How a small helical binder fits the pocket face of a pyocin immunity protein

The target here is a pyocin immunity protein from Pseudomonas sp. BBP2017, a member of a family that protects bacteria from their own toxins. The binder is a single chain of 76 residues folded into helices. Both the structures and the verdicts on binding are computed, with each complex predicted and its interface judged from that prediction; nothing is measured.

Target sequence: MNNSDLDIFIRSLGSDYEQMVKGGLIKPSAFIEVCPEPLTLYLEPEAGVSFGFWAETKIFEFIHFTMKPVTQYGVMYAGSLPEPYQSSVVQSKVREEFGEPFRSKAPFTMPEPFGPVGGLDAYDLTALGYKNTQVVFKYDTDFNVIAVVFSLIERSRA

Starting binder: MIEELIEKVEKKGYASMSEINRVLSNLPKEIRSSEEVREAYLYLVKIFNKKMSKEELKEEIKNFLKFLIEVEKEYK

The two are predicted to dock like this:
């Protein structure tokens, strides 16, 4: 995914799946699901990238980049991200670049096979012109960035 | 409800994605939409699509359900 495409998709967060298909942003494709009534609909436009839609509304909720796979089925994103995301490869660099996160989570344990992780830092992107959008950096226990996620900030901001 | 499904998995060796989704639907939105639950859920969806054996899935299902109990405790 190139930088121009990434900007378009980040600005598309909150859009309806059907409108994104009609607008040519994504091709019609089968979601990754194995049963009726899933909570989240997933599709993978390329290796290491996941698009998530809230199943009830089909609203585009997040873009997940796998920077370092942590499961046997994880696939590393082989492309690049625009700066400053590309260079933000450890928590210290993330915090140097973005400052104090508006939300963070301390190290905790995910279910196997993920295991112990280093938590996360979240940053509000509205100052950069992205409405209702955050970036989340997820860490391993050595505080290397293992995922970069662009997502809607939780709805209940009122 | 999570505990009941864990007991079923212990005894029967399996739970369907429909049963897991039903448990998740009864949790608060803050939990269901959290980054950690979303990532663990996506992994579970992927392994169900890989057609792993029921024995292989048993441990993964148990691990996920136990994780939901821990997340729920944190949210009180």
């Amino acid at each position: 995914m190139n930088n121009s495409d990434l900007d378009i998709f980040i600005r598309s967060l909150g859009s309806d799946y059907e409108q994104m298909v009609k607008g040519g942003l994504i091709k019609p494709s089968a979601f990754i699901e194995v049963c009726p009534e899933p909570l989240t609909l997933y599709l993978e436009p390329e290796a290491g990238v996941s698009f998530g839609f809230w199943a009830e509304t089909k609203i585009f909720e997040f873009i997940h980049f796998t920077m370092k796979p942590v499961t046997q089925y994880g696939v590393m994103y082989a492309g690049s991200l625009p700066e400053p995301y590309q260079s933000s490869v450890v928590q210290s660099k993330v915090r140097e670049e973005f400052g104090e996160p508006f939300r963070s989570k301390a190290p905790f344990t995910m279910p196997e096979p993920f295991g112990p992780v280093g938590g996360l830092d979240a940053y509000d992107l509205t100052a950069l012109g992205y409405k209702n959008t955050q970036v989340v950096f997820k860490y391993d226990t050595d505080f290397n960035v293992i995922a970069v996620v662009f997502s809607l900030i939780e709805r209940s901001r009122a | 409800m999570i505990e009941e499904l864990i007991e079923k998995v212990e005894k029967k060796g399996y739970a369907s994605m429909s049963e897991i989704n039903r448990v998740l639907s009864n949790l608060p939105k803050e939990i269901r939409s959290s980054e950690e639950v979303r990532e663990a859920y996506l992994y579970l969806v992927k392994i169900f699509n890989k057609k792993m054996s029921k024995e292989e899935l048993k441990e993964e299902i148990k691990n996920f359900l136990k994780f939901l109990i821990e997340v729920e405790k944190e949210y009180k």

In the starting model, the binder's fourth helix does most of the work. Its Glu35 and Glu39 form salt bridges with target Lys138, and its Glu36 forms one with target Lys105. Further along, binder Leu42 lies against target Tyr42, while binder Tyr43 sits among target Thr71, Tyr73, Pro113 and Phe114. Helix 2 adds Met17, Asn21 and Leu24 near target Cys35, Glu37 and Leu39, and helix 5 sets Phe67 on target Met110 and Pro111. Each round below swaps one or more binder residues in the parent, meaning the best design so far. Try to answer each question before reading on.

Suppose a colleague asks whether the version with E35K and N63F is a better binder than the parent. What would you say? No, it is predicted to be a poorer one, and the parent stays. Glu35, on helix 4, packs on target Leu120 and Lys138 and pairs its negative charge with that lysine. Asn63, on helix 5, only grazes target Pro111 and Glu112. The variant's model is too uncertain to show new contacts, but a lysine at 35 would probably put like charge near Lys138. The share due to N63F is unknown.

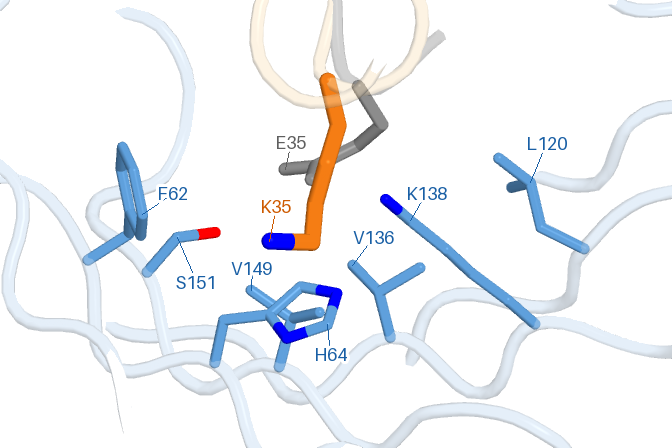
Binder swap E35K laid onto the earlier design's pose, with the old side chain in gray, the new one in orange, and target residues including Leu120 and Lys138 in blue. These views use one predicted model apiece and draw its polar contacts as dashes; the discussion ignores those that don't recur across predictions.

Do E35S and K46R together compromise binding relative to the parent? Yes, the prediction is a plain loss, so neither swap is kept. Glu35 is the same residue that pairs with target Lys138, and serine is short and uncharged, so that salt bridge can't form. Lys46, further along helix 4, pairs with target Glu44; arginine keeps the positive charge there. The missing charge at 35 may explain the drop, although the variant has no dependable model and the two swaps aren't tested apart.

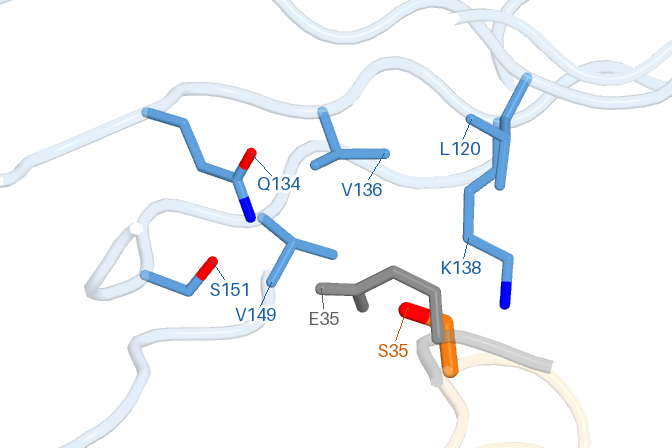
Binder swap E35S, shown with target residues including Leu120, Val136 and Lys138.

Is the pair L42Y and E60D neutral as far as binding goes? No, it is predicted to be beneficial, and this version becomes the new parent. Leu42, on helix 4, packs only on target Tyr42. Tyr42 of the binder keeps that contact, also packs on target Ser50, and hydrogen-bonds to target Glu44 and Ser50. Tyrosine probably suits this spot because it offers both a ring and a polar hydroxyl. Residue 60, on helix 5, stays at the fringe near target Glu112, so its part in the gain is unclear.

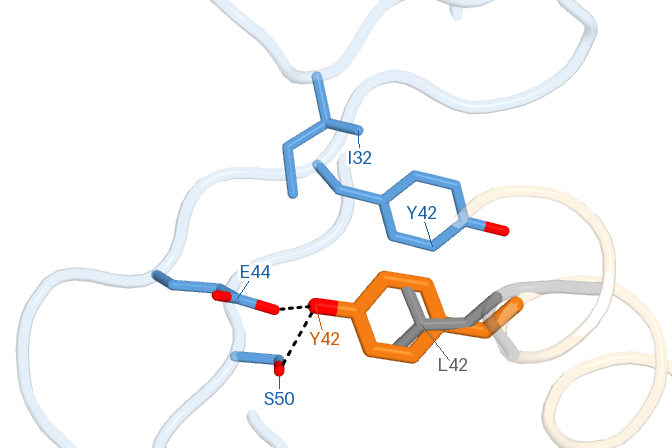
Binder swap L42Y, shown with target Ile32, Tyr42, Glu44 and Ser50.

How would you classify R32Q, E35K and V45L together: affinity-enhancing, affinity-reducing or neutral? Affinity-reducing, by a large predicted margin, so the parent is unchanged. Arg32, on helix 3, lightly touches target Trp54. Glu35 holds its salt bridge with target Lys138, and Val45, on helix 4, packs on target Val34 and Tyr42. No trustworthy pose comes out for the triple variant. The reversed charge at 35 again looks unfavorable beside Lys138, but the loss can't be divided among the three swaps.

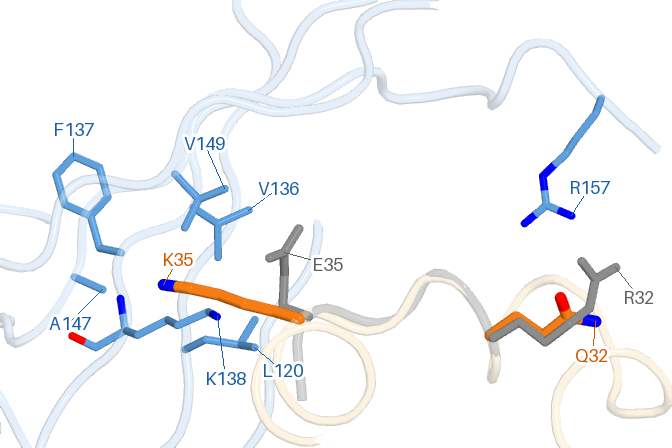
Binder swaps R32Q and E35K laid onto the earlier design's pose, with target residues including Leu120, Lys138 and Arg157.

Does N49L help or harm the binder? Neither, really: predicted binding is about the same, and the parent keeps its asparagine. Asn49, late in helix 4, packs on target Ile32 and Val34. Leucine keeps only the Val34 contact. Elsewhere, binder Tyr42 loses its contacts with target Ser50, while binder Glu39 gains a hydrogen bond to target His64. These gains and losses may roughly cancel; a greasier side chain alone brings no predicted benefit here.

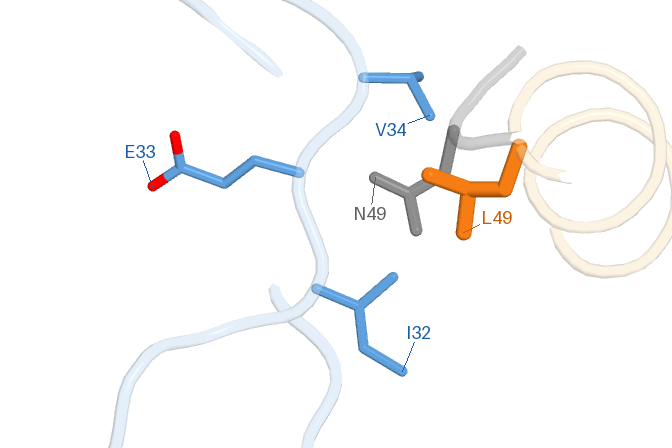
Binder swap N49L, shown with target Ile32, Glu33 and Val34.

Thinking about K29D with K46P: worth it? Probably not; binding is predicted to fall, so both are left out. Lys29, on helix 3, barely reaches target Arg157, and aspartate there packs on that arginine and forms a salt bridge. Lys46 gives up its salt bridge with target Glu44, and the proline makes no lasting contact with the target. Proline is also a poor fit inside a helix, which may be part of the cost. This pair alone doesn't show which swap matters.

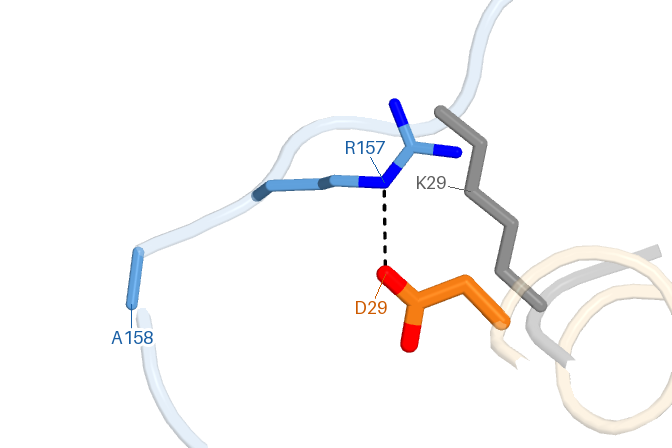
Binder swap K29D, shown with target Arg157 and Ala158.

If you were asked to check N21Q, E35D and V45Q, would you call the result a better binder than the parent? No, it is predicted to be far poorer, and the parent stands. Asn21, on helix 2, packs on target Leu39. Glu35 pairs with target Lys138, and Val45 packs on target Val34 and Tyr42. Aspartate keeps the negative charge at 35, while glutamine at 45 puts a polar group where a greasy one sat, a plausible source of trouble. With no reliable pose and three swaps at once, that remains a guess.

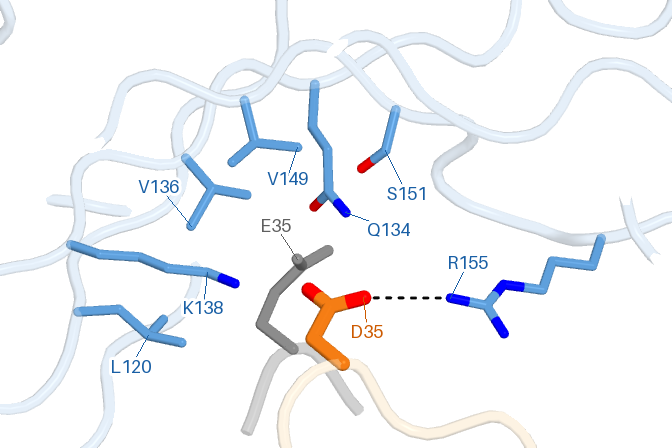
Binder swap E35D, shown with target residues including Leu120, Lys138 and Arg155.

Do S33E and D60E compromise binding? No, the pair is predicted to match the parent, which is kept. Ser33, on helix 3, packs on target Arg155; glutamate does the same and adds a salt bridge. Residue 60 stays at the edge, brushing target Glu112 and Pro113. The new charge pairing makes chemical sense, yet it brings no predicted gain here, perhaps because a salt bridge at an exposed edge often adds little.

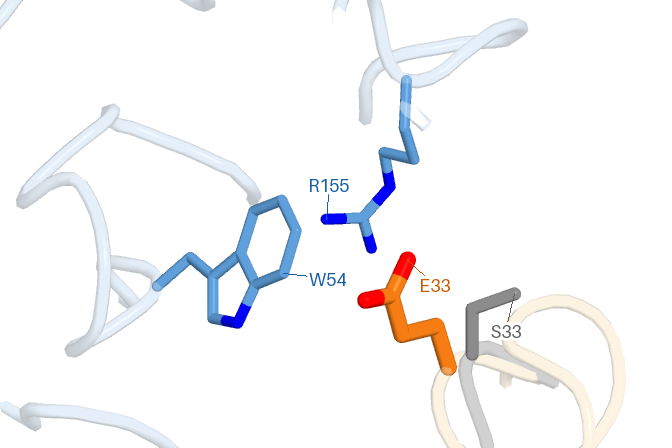
Binder swap S33E, shown with target Trp54 and Arg155.

Is K29D, now on its own, a neutral change? Yes, neutral by prediction, and the parent keeps Lys29. The aspartate again forms a salt bridge with target Arg157, while binder Ser33 loses its packing on target Arg155. This round helps with the earlier pair tried on the same parent: since K29D alone costs nothing, K46P is the likelier source of that loss.

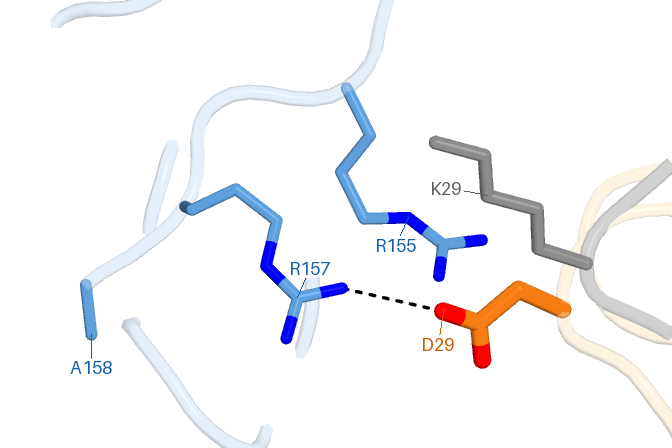
Binder swap K29D on its own, shown with target Arg155, Arg157 and Ala158.

How would you classify E36W? Affinity-enhancing, according to the prediction, and the tryptophan is carried forward in the new parent. Glu36, on helix 4, packs on target Lys105 and Phe108 and forms a salt bridge with Lys105. Trp36 gives up that salt bridge but packs on Lys105, Phe108, Met110, Val117, Gly119, Leu120 and Lys138 of the target. A large aromatic ring probably suits this mostly greasy patch better than a charge does. As the only swap in the round, it accounts for the gain.

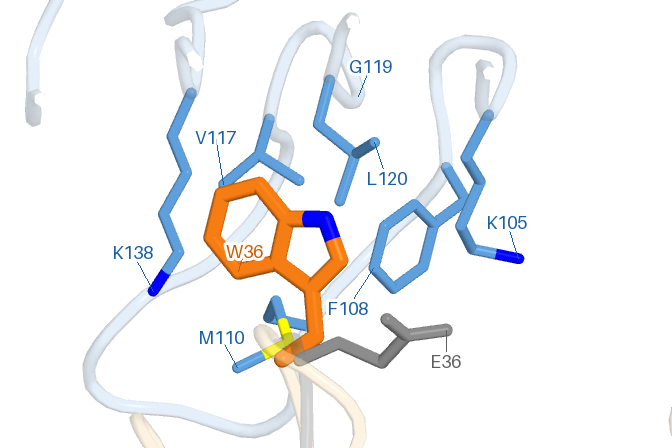
Binder swap E36W, shown with target Lys105, Phe108, Met110, Val117, Gly119, Leu120 and Lys138.

Do S33E, E35D and R38E together help or harm? They help, with a large predicted improvement, and all three enter the new parent. Glu33 packs on target Arg157 and forms a salt bridge with it. Asp35 forms a salt bridge with target Arg103, still packs on target Leu120, and keeps its backbone hydrogen bond to target Lys138. At 38, on helix 4, an arginine that packed on target Phe62 becomes a glutamate paired with target Arg155 and Arg157. Negative charge facing this cluster of arginines likely favors binding. The three aren't separated, but S33E brought no gain when tried with D60E.

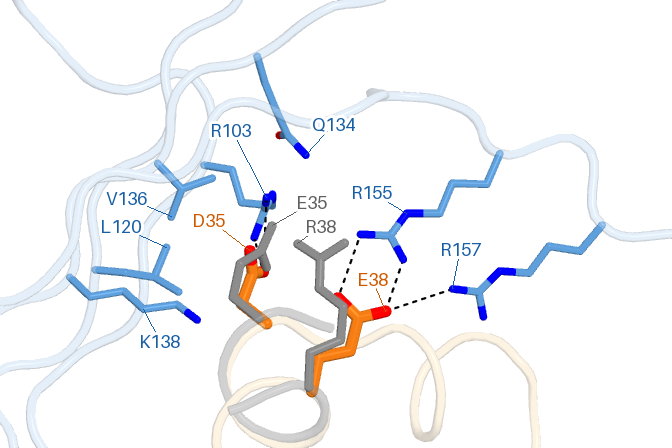
Binder swaps E35D and R38E, shown with target residues including Arg103, Leu120, Lys138, Arg155 and Arg157.

Thinking about E39D, K46I and I47L: worth it? Probably not; binding is predicted to fall, and the parent remains. Glu39, on helix 4, hydrogen-bonds to target His64, packs on His64 and Phe114, and pairs with target Lys138. The shorter aspartate keeps Phe114 and Lys138 but loses His64, perhaps for want of reach. Ile46 gains packing on target Tyr73, and Leu47 keeps the contact with Tyr73 that Ile47 had. The contacts can't say how much each swap contributes.

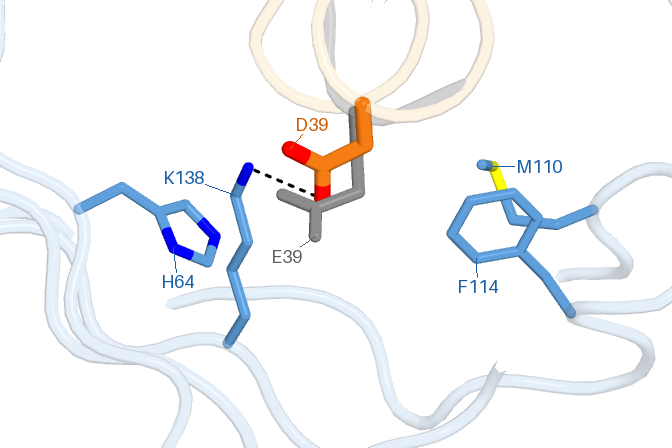
Binder swap E39D, shown with target His64, Met110, Phe114 and Lys138.

Is the version with W36F, Y43W and F67R a better binder than the parent? No, a far poorer one is predicted, so none of the three is adopted. Phe36 keeps only target Met110 from the wide patch that Trp36 covers. Trp43 holds target Phe114 and touches Val70, but loses Thr71, Tyr73 and Pro113. Arg67, on helix 5, has no lasting contact, where Phe67 packed on target Phe108, Met110 and Pro111. The whole pose shifts too. Replacing a greasy ring with a charge at 67 probably hurts, though the blame is shared in unknown parts.

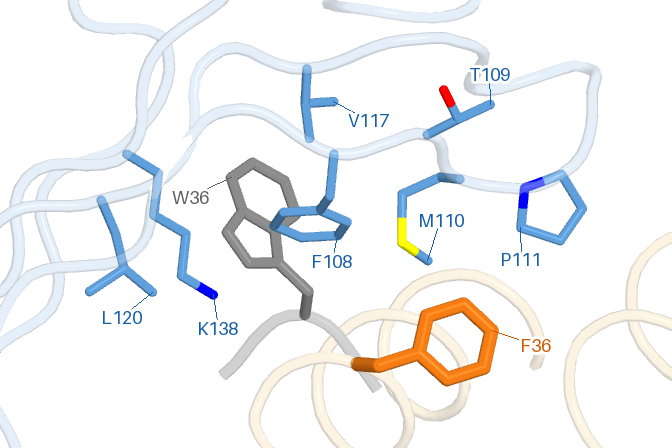
Binder swap W36F, shown with target residues including Phe108, Met110, Val117, Leu120 and Lys138.

Do E33R and F48A compromise binding? Yes, the predicted loss is plain, and the parent holds. Glu33 pairs with target Arg157; Arg33 instead sits near target Arg155 with like charge, though it also forms a salt bridge with target Glu61. Ala48, on helix 4, still packs on target Val34, as Phe48 did, but with a much smaller side chain. Reversing the charge at 33 is a reasonable suspect, but F48A could contribute as well.

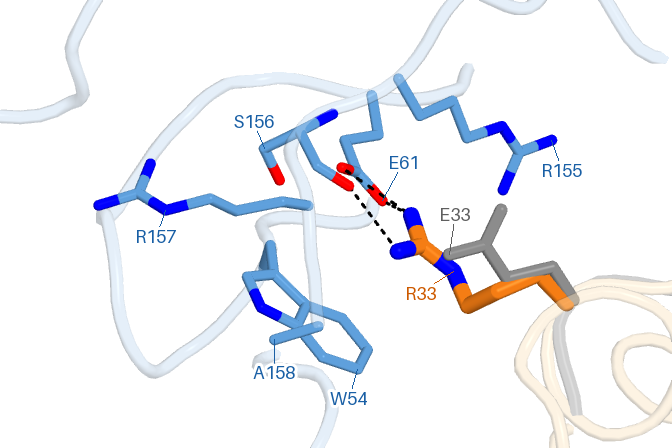
Binder swap E33R, shown with target residues including Trp54, Glu61, Arg155 and Arg157.

Is the combination of L24R and E39V neutral? No, it is predicted to be strongly detrimental, and the parent goes on unchanged. Arg24, on helix 2, still packs on target Leu39 but brings its positive charge close to target Arg157. Val39 packs on target Met110, Phe114 and Lys138, yet it has no charge for Lys138 and loses His64 altogether. Both the added like charge and the lost polar contacts may count against it; the round can't separate them.

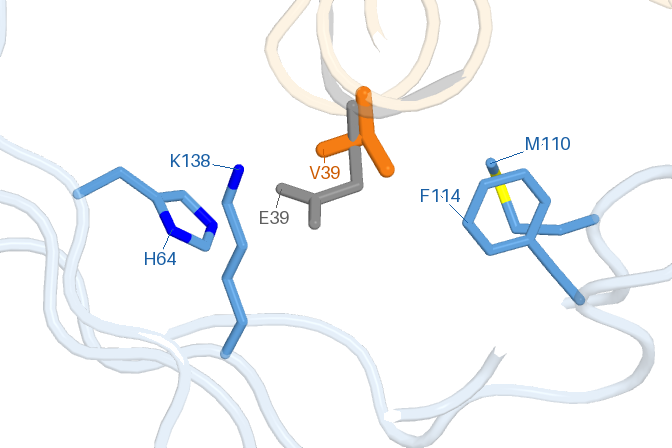
Binder swap E39V, shown with target His64, Met110, Phe114 and Lys138.

How would you classify W36E with E39M? Neutral, by prediction, so the parent is retained. Glu36 gives up most of the tryptophan's patch and returns to target Lys105 and Phe108, with a salt bridge to Lys105. Met39 loses target His64 and the charge pairing with Lys138, but packs on target Phe108, Met110, Val117 and Lys138. The greasy methionine may make up for the missing tryptophan by covering some of the same surface, so the two positions seem best judged together.

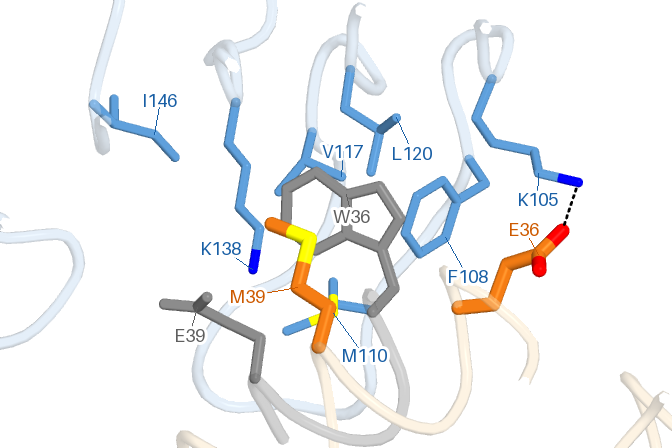
Binder swaps W36E and E39M, shown with target residues including Lys105, Phe108, Met110, Val117 and Lys138.

Does D60L help or harm? It harms, with a large predicted drop, and Asp60 stays. What explains it? The direct contacts don't: both aspartate and leucine only brush target Glu112 and Pro113. There are changes further off, such as binder Asp35 losing its backbone hydrogen bond to target Lys138 and Glu39 losing its packing on His64. Whether these cause the drop or merely accompany it is unclear.

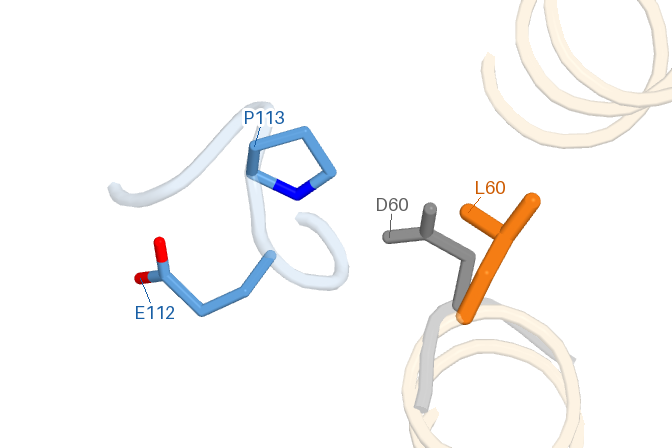
Binder swap D60L, shown with target Glu112 and Pro113.

Thinking about Y42D, Y43T and F67E: worth it? Probably not; a large fall in binding is predicted, and the parent is kept. Asp42 still packs on and hydrogen-bonds to target Tyr42, but loses target Glu44 and Ser50. Thr43 keeps only Phe114 of the four target residues that Tyr43 touched, and Glu67 keeps only Pro111 of three. Swapping three aromatic rings for small or charged side chains likely strips away much of the greasy contact, though the share of each is unknown.

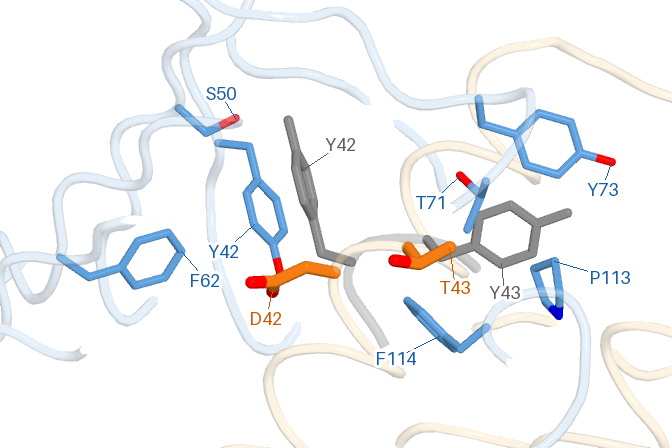
Binder swaps Y42D and Y43T, shown with target residues including Tyr42, Ser50, Thr71, Tyr73 and Phe114.

The best design overall therefore carries L42Y, E60D, E36W, S33E, E35D and R38E, and is predicted to bind far better than the starting one.

Final binder: MIEELIEKVEKKGYASMSEINRVLSNLPKEIRESDWVEEAYYYLVKIFNKKMSKEELKEDIKNFLKFLIEVEKEYK

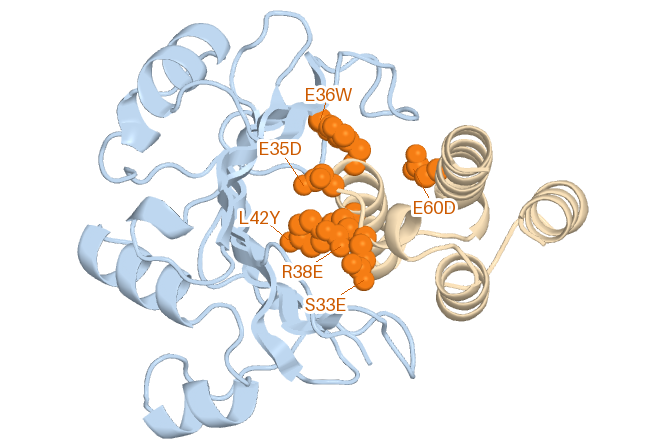
The whole final complex, with the target in pale blue, the binder in pale orange, and the side chains that differ from the start as orange spheres.

What does this target want from a binder? The predictions favor a helix that meets two kinds of surface at once. One is positively charged: target Arg103, Lys138, Arg155 and Arg157. Acidic side chains at binder positions 33, 35 and 38 suit it, and every lysine or serine tried at 35 came with a loss. Aspartate at 35 appears in both a poor combination and the best one, so its partners matter. An acid at 33 didn't help in its first setting, so its value may also depend on its neighbors.

The other surface is greasy: target Phe108, Met110, Val117 and Leu120, with Pro111, Pro113 and Phe114 nearby. Tryptophan at 36 is favored there, though glutamate at 36 with methionine at 39 is predicted to do as well. Otherwise, glutamate at 39 looks worth keeping for target His64 and Lys138. Tyrosine at 43 and phenylalanine at 67 also look worth keeping, since the combinations that replaced them did badly. Tyrosine at 42 suits target Tyr42, Glu44 and Ser50, where a ring with a polar end can serve both needs.

Avoid adding positive charge near the arginines, putting charge at 67, or placing proline at 46. Keep position 60 acidic, even though its contacts don't show why. Positions 29 and 49 look more forgiving: the single swaps tried there changed little.